The target is Protein ninG.

Target sequence: MIEAKAIQKYKTKTRGKLVEQAQKLVNSYVRQRDAINERGDFICISCGKYKPNHQCNAGHYFSRGGYPSVRFDLDNIHSQCIQCNLHQHGNLIPYRENLIKKIGEKRFEQLEQLSKMSIKHDRIMLIELIERMKQQLKKIEK

Starting minibinder sequence: MKTKELVERALELKRKFVKTRDKKYKSQGFDVLMELVKQGKITGEEVAFAALEMDQGSPIFRAFLEEVAKR

Co-folded model of the target and the binder:
Amino acid sequence: MIEAKAIQKYKTKTRGKLVEQAQKLVNSYVRQRDAINERGDFICISCGKYKPNHQCNAGHYFSRGGYPSVRFDLDNIHSQCIQCNLHQHGNLIPYRENLIKKIGEKRFEQLEQLSKMSIKHDRIMLIELIERMKQQLKKIEK
Amino acid sequence: MKTKELVERALELKRKFVKTRDKKYKSQGFDVLMELVKQGKITGEEVAFAALEMDQGSPIFRAFLEEVAKR
């Protein structure tokens, strides 16, 4: 149940700004979820190499622009180094292999099915997502 | 299964997923949502909405499914 106070907090933000804020929080959660130490170092989902925190992006397997139904899905987003994400355009062949190992074949097939579906990200949905992610980030940062 | 039984199953699976974070419950929850699509009770867009709300542990998930049970 989303509270009226939460809705009021975001009354001046456009839907597009809410989408950006939601994505920023989801990406932050993913980077913290996938960190292997307190420095935030991680194993890149694509190349499989150990990388320092400053090289960490939250990389989407199904691109956020092409697959809005899964742009916030926590099974679609994993810590990925800058080289793979930006310079190798996601490096998706090894990403797929490692994603299947990480989330399992059944879940990957469901994610793929979801990626083909339509979604409309309305304001209420986005505000609830933002509030939920803030709460989850507080739990993981403690 | 009747619509109400599918709704209760999905709500239980969401509770188990939130409690355990075991992906099997999220996967089983998605299967239940797809059964509701097969029965014509929800649309594909509504499944994508519901799947996101389940993934996030959202209270909107319960409100949505309780409405579906009345259709």
């Amino acid at each position: 149940m989303i509270e009226a106070k939460a809705i009021q907090k975001y009354k001046t933000k456009t839907r597009g700004k809410l989408v950006e804020q939601a994505q920023k929080l989801v990406n932050s959660y993913v980077r913290q979820r996938d960190a292997i130490n307190e420095r935030g170092d991680f194993i890149c989902i694509s190349c499989g190499k150990y990388k320092p925190n400053h090289q960490c992006n939250a990389g989407h397997y199904f691109s956020r622009g092409g697959y809005p139904s899964v742009r916030f899905d926590l099974d679609n987003i994993h810590s990925q180094c800058i080289q793979c994400n930006l310079h190798q355009h996601g490096n998706l062949i090894p990403y797929r292999e490692n994603l299947i190992k990480k989330i399992g074949e059944k879940r990957f097939e469901q994610l793929e099915q979801l990626s083909k579906m339509s979604i409309k990200h309305d304001r209420i949905m986005l505000i609830e997502l933002i509030e939920r992610m803030k709460q989850q980030l507080k739990k993981i940062e403690k | 299964m009747k619509t109400k039984e599918l709704v209760e199953r999905a709500l239980e699976l969401k509770r188990k997923f939130v409690k355990t974070r075991d992906k099997k419950y999220k996967s089983q929850g998605f299967d239940v949502l797809m059964e509701l699509v097969k029965q014509g009770k929800i649309t594909g867009e509504e499944v994508a909405f519901a799947a996101l709300e389940m993934d996030q542990g959202s209270p909107i998930f319960r409100a949505f499914l309780e409405e579906v049970a009345k259709r």

All structures and changes in binding described here were computed by a model that rates predicted interfaces, and none was measured.

## Variant 1: Glu45Arg

Glu45Arg, in helix 3 of the binder, made the design less likely to bind, by the model. The mutation reversed a charge, but neither version could be placed reliably on the target, so no contact explained the loss. The starting design remained the reference.

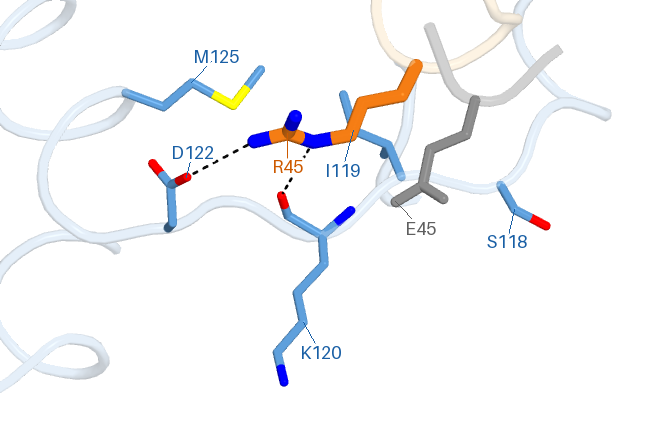
Glu45Arg, with the old side chain in gray, the new one in orange, and target Ser118, Ile119, Lys120, Asp122 and Met125 in blue. Only one of the repeated predictions is pictured each time, with dashes for its possible hydrogen bonds; the text follows the consensus of the predictions, so the two can differ.

## Variant 2: Asp55Tyr

Further along helix 3, Asp55Tyr was inferior to the reference by the score. A short carboxylate gave way to a bulky aromatic ring. The binding mode was uncertain before and after, leaving it open whether charge or size mattered.

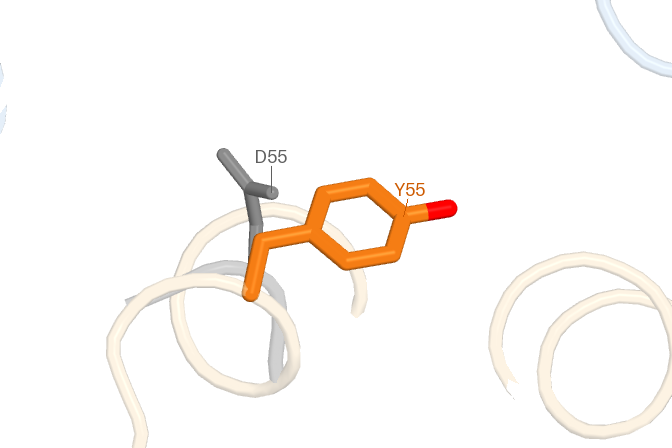
Asp55Tyr, with the old binder superposed on the new pose and no target residue near enough to draw.

## Variant 3: Met34Asp

Met34Asp, in helix 2, was expected to reduce affinity. Aspartate is a poorer helix former than methionine and offers little nonpolar surface. Either property might have contributed, but there was no trustworthy complex to check this against.

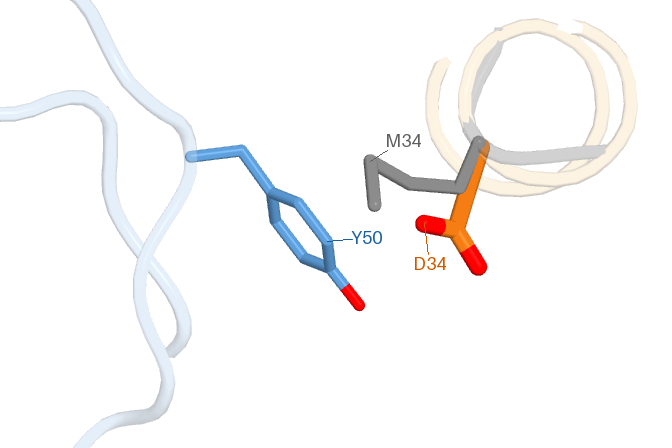
Met34Asp and target Tyr50, with the old binder superposed on the new pose.

## Variant 4: Phe30Tyr

With Phe30Tyr, also in helix 2, the model found the binder less likely to bind. The mutation only added a hydroxyl to the ring. The binder still had no well-defined position on the target, and the cause of the drop remained unclear.

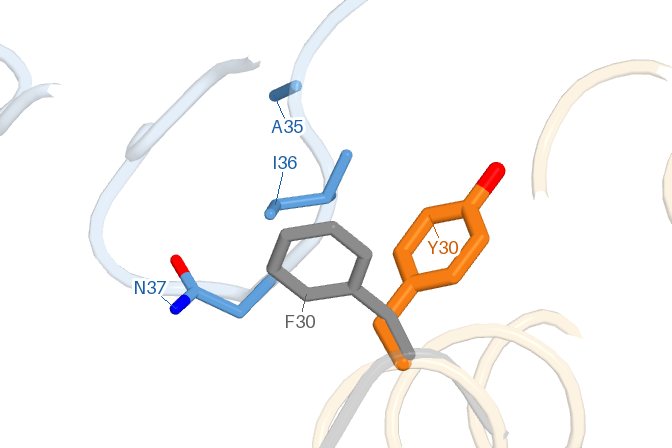
Phe30Tyr and target Ala35, Ile36 and Asn37, with the old binder overlaid on the new pose.

## Variant 5: Ala48Phe/Ser58Lys

The double mutation Ala48Phe/Ser58Lys was inferior by the score. It put a large ring on helix 3 and a positive charge in the following loop. Without a dependable pose or a separate test of each, neither could be blamed, and the starting design stayed the reference.

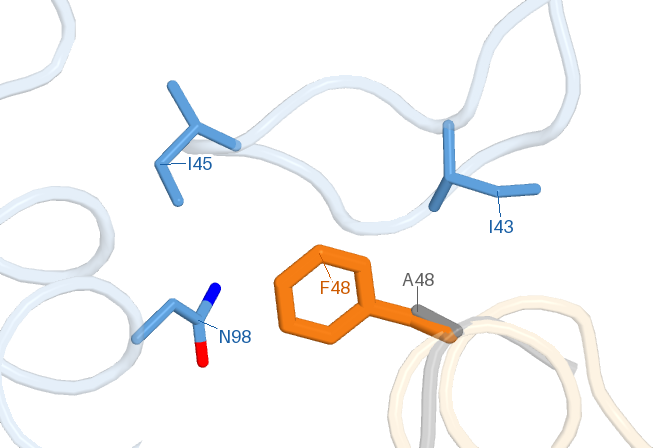
Ala48Phe and target Ile43, Ile45 and Asn98, with the old binder overlaid on the new pose.

## Variant 6: Lys23Met/Glu53Met

Lys23Met/Glu53Met made the design far more likely to bind, by the model, and a credible pose appeared. Met23, in helix 2, packed against target Arg107, while Met53, in helix 3, only grazed target Met125.

Methionine can lie along the aliphatic stem of an arginine, where a lysine might have been repelled. Removing the glutamate may likewise have eased the approach to a nonpolar patch. Since the mutations came together, the gain could not be assigned to either. Both were carried forward in the new reference.

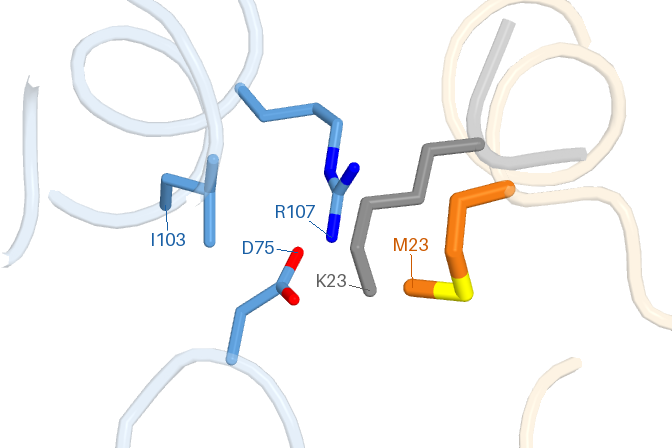
Lys23Met with target Asp75, Ile103 and Arg107.

## Variant 7: Val37Lys

Val37Lys, in helix 2, was expected to enhance affinity. The valine had made no consistent contact with the target, whereas the lysine lay against target Met117. The benefit probably came from reach, since lysine's methylene groups can meet a hydrophobic neighbour while its charged tip stays in water. Lys37 joined the two methionines in the reference.

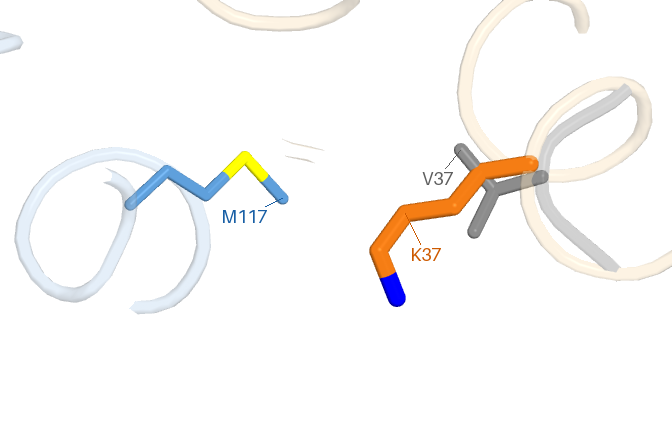
Val37Lys with target Met117.

## Variant 8: Phe30Ser

By the score, Phe30Ser was inferior to the reference. From helix 2, the phenylalanine had covered Gln110, Gln113 and Leu114 on one face of a target helix, but serine kept only a glancing contact with Gln110. So small a side chain presumably left that surface poorly filled, and Phe30 was retained.

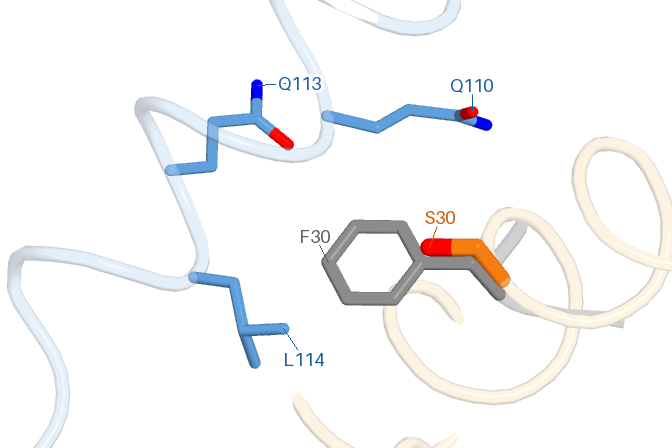
Phe30Ser with target Gln110, Gln113 and Leu114.

## Variant 9: Lys26Ile

Lys26Ile left the design far less likely to bind, by the model. Lys26, in helix 2, had formed salt bridges with Asp73 and Asp75 in a target loop. With isoleucine, which cannot pair with a carboxylate, the binder could no longer be placed reliably. This suggested that the positive charge helped anchor the whole pose, and the lysine stayed.

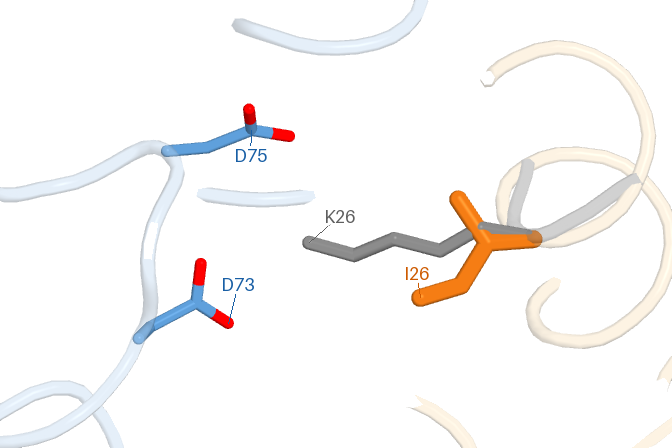
Lys26Ile and target Asp73 and Asp75, with the variant superposed on the earlier design's pose.

## Variant 10: Glu45Gln

Glu45Gln was expected to leave affinity about the same. The glutamate had rested against target Ser118 and Ile119 and hydrogen-bonded to the backbone of Lys120, while glutamine kept only the Ser118 contact. Apparently neither the negative charge nor that hydrogen bond contributed much overall. The reference kept Glu45.

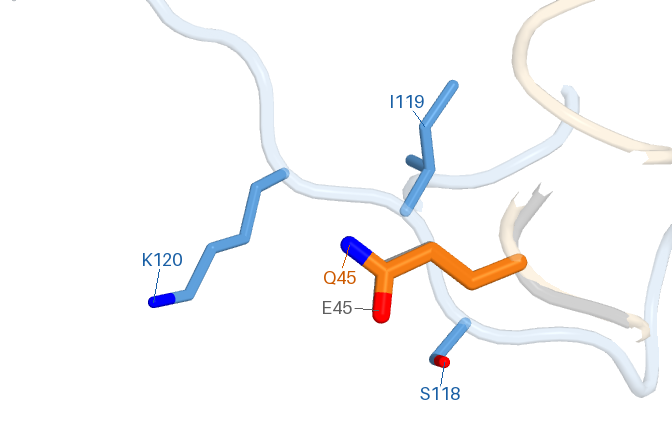
Glu45Gln with target Ser118, Ile119 and Lys120.

## Variant 11: Asp31Tyr/Leu52Ile

Asp31Tyr/Leu52Ile was far inferior by the score, and the pose became uncertain. Asp31, in helix 2, had made a salt bridge with target Lys106 and a hydrogen bond to Gln110. Leu52, in helix 3, had packed against target Met125.

Tyrosine removed the charge needed for the salt bridge, and the β-branched isoleucine may have fitted less well than leucine. This variant could not separate the two effects, and neither mutation was kept.

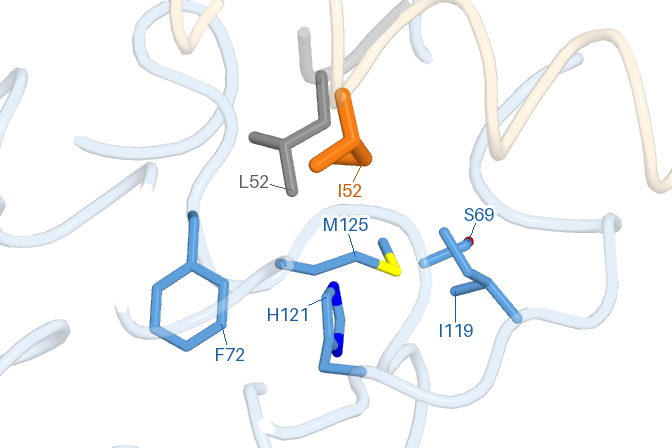
Leu52Ile with target Ser69, Phe72, Ile119, His121 and Met125.

## Variant 12: Glu45Lys

With Glu45Lys, the design was about as likely to bind as the reference, by the model. Lysine merely brushed target Ser118, Ile119 and Lys120, giving up the glutamate's closer packing and backbone hydrogen bond. Tolerance of even a charge reversal suggested that position 45 was peripheral in this pose, although arginine had fared worse in the starting design. The reference was unchanged.

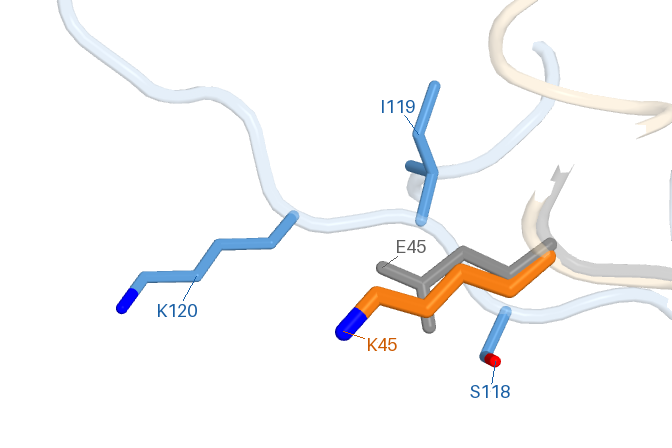
Glu45Lys with target Ser118, Ile119 and Lys120.

## Variant 13: Ala48Leu

Ala48Leu, in helix 3, was expected to reduce affinity sharply. Alanine had sat against target Ile119, and leucine reached Ser69 and Leu114 as well, but the surrounding interface shifted. Binder Lys26 lost its salt bridge to target Asp73 and came near the like charge of target Arg107. Binder Glu45 and Val47 lost their packing against target Ser118 and Met117, respectively.

New contacts from binder Met53 to target Glu128 and from binder Gln56 to target Arg132 did not compensate. The larger side chain probably wedged the binder out of a close fit, and Ala48 was retained.

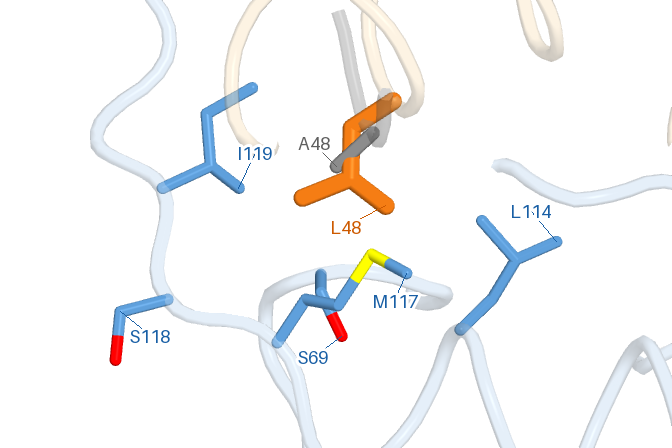
Ala48Leu with target Ser69, Leu114, Met117, Ser118 and Ile119.

## Variant 14: Val47Met

Val47Met, in helix 3, was level with the reference by the score. Both side chains packed against target Met117. Nearby, binder Met34 moved from target Met117 to Gln113, while binder Phe30 lost its contact with that glutamine. The packing seemed to have been redistributed without a net gain, and Val47 stayed.

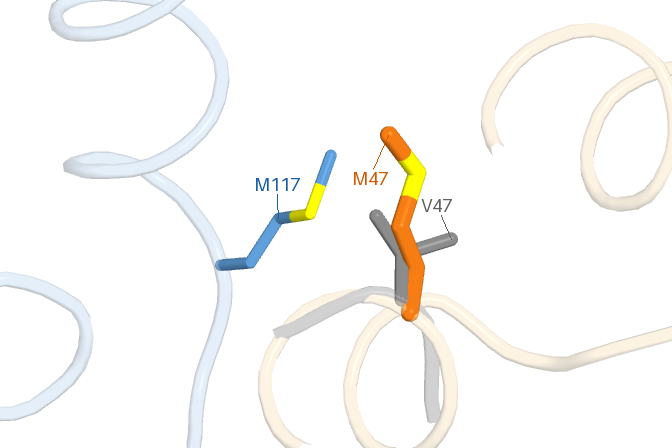
Val47Met with target Met117.

## Variant 15: Phe30His

Little change in affinity was expected from Phe30His. Histidine preserved the packing against target Gln110 and Leu114, and replaced the packing against Gln113 with a hydrogen bond. Set beside the serine result, this suggested that the site needed a flat ring and could accept some polarity. That need not extend to every ring, since tyrosine had been unfavourable in the starting design. Phe30 remained in the reference.

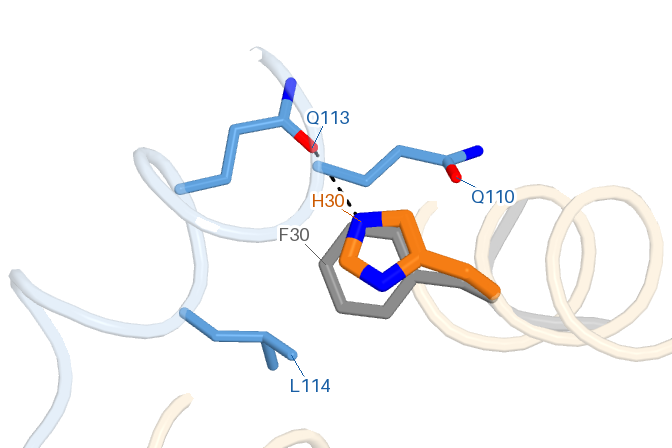
Phe30His with target Gln110, Gln113 and Leu114.

## Variant 16: Asp31Gln

Asp31Gln made the binder far less likely to bind, by the model. The salt bridge to target Lys106 and the hydrogen bond to Gln110 both dwindled to marginal contacts. Elsewhere, binder Ala51 came away from target Leu114 and binder Ile60 from target Glu128, while binder Gln56 gained contacts with target Glu128 and the backbone of Met125.

Glutamine is polar but longer and neutral, so the short carboxylate appeared to be what mattered. Its loss might also have sufficed to explain Asp31Tyr/Leu52Ile. Asp31 was kept.

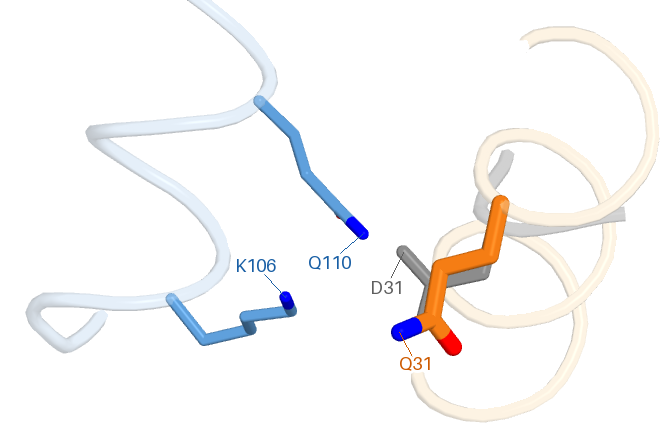
Asp31Gln with target Lys106 and Gln110.

## Variant 17: Asp55Gln

Asp55Gln was superior to the reference by the score. The aspartate, in helix 3, had hydrogen-bonded to the backbone of target Leu74 but sat close to the negative charge of target Asp73. Glutamine bonded to the backbones of both Phe72 and Leu74 in that loop and packed against Asp73 and Leu74.

The neutral amide probably relieved the repulsion while supplying a hydrogen-bond donor as well as an acceptor. Removing the charge may not be enough by itself, given the loss with tyrosine in the starting design. Gln55 was carried into the reference.

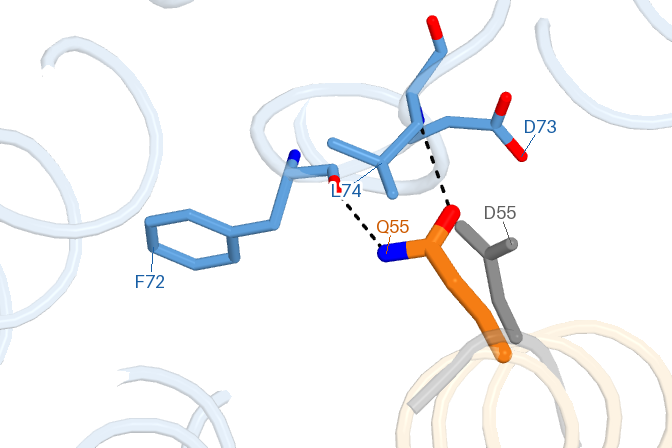
Asp55Gln with target Phe72, Asp73 and Leu74.

## Variant 18: Gln56Tyr

Gln56Tyr, in helix 3, left the design about equally likely to bind, by the model. Tyrosine kept the glutamine's contacts with target Leu129 and Arg132, reached target Val26 and Met133, and hydrogen-bonded to the backbone of target Phe72. Binder Lys26 also gained a salt bridge to target Asp75. The contacts did not explain why these additions brought no advantage, and Gln56 was retained.

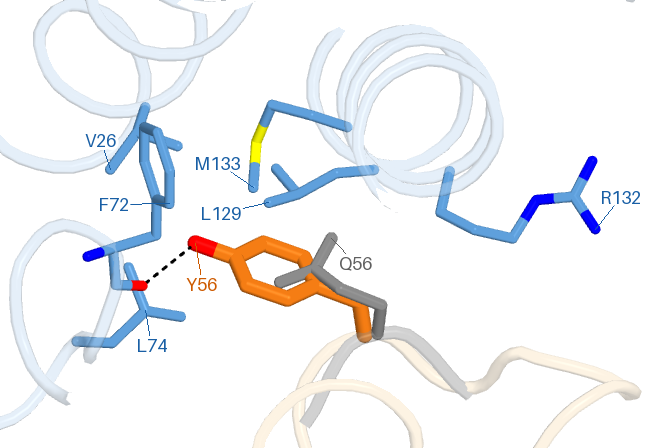
Gln56Tyr with target Val26, Phe72, Leu74, Leu129, Arg132 and Met133.

## The best design

The highest-ranked design was variant 17, which carried Lys23Met/Val37Lys/Glu53Met/Asp55Gln. By the model, it was far more likely to bind than the starting design, and its interface was predicted with confidence.

Final sequence: MKTKELVERALELKRKFVKTRDMKYKSQGFDVLMELKKQGKITGEEVAFAALMMQQGSPIFRAFLEEVAKR

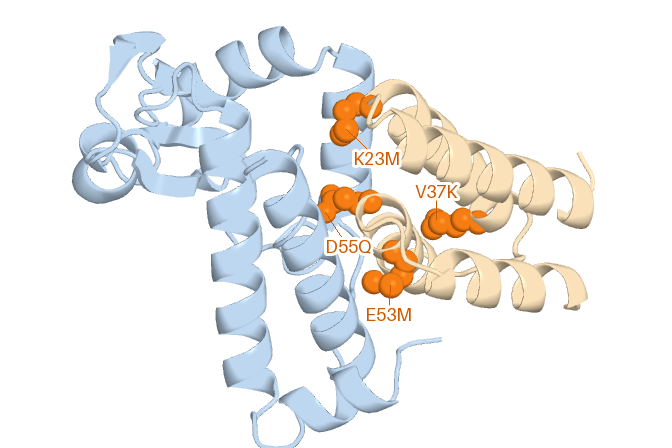
The whole final complex, with the target in pale blue, the binder in pale orange and the side chains that differ from the start as orange spheres.

## What this target wants from a binder

The predictions favored two charged anchors on binder helix 2: Lys26 facing the target's acidic loop at Asp73, and Asp31 facing target Lys106 and Gln110. Between them, position 30 suited a ring, either phenylalanine or histidine, over target Gln110, Gln113 and Leu114. Lysine was preferred to valine at 37, where it reached target Met117. Methionines at 23 and 53 were favored as a pair, though only Met23, against target Arg107, made a steady contact in the final complex.

On helix 3, the predictions favored a small residue at 48 against target Ile119 and a neutral amide at 55 to bond with the backbone of target Phe72 and Leu74. Binder Phe49 and Leu52 supplied nonpolar packing around target Met125, though neither was tested alone. Positions 45, 47 and 56 accepted substitutions in this pose without gaining from them.

The changes to avoid, by the model, were neutralizing either charged anchor, adding bulk at 48, shrinking the ring at 30 to a small polar group, and leaving a negative charge beside target Asp73.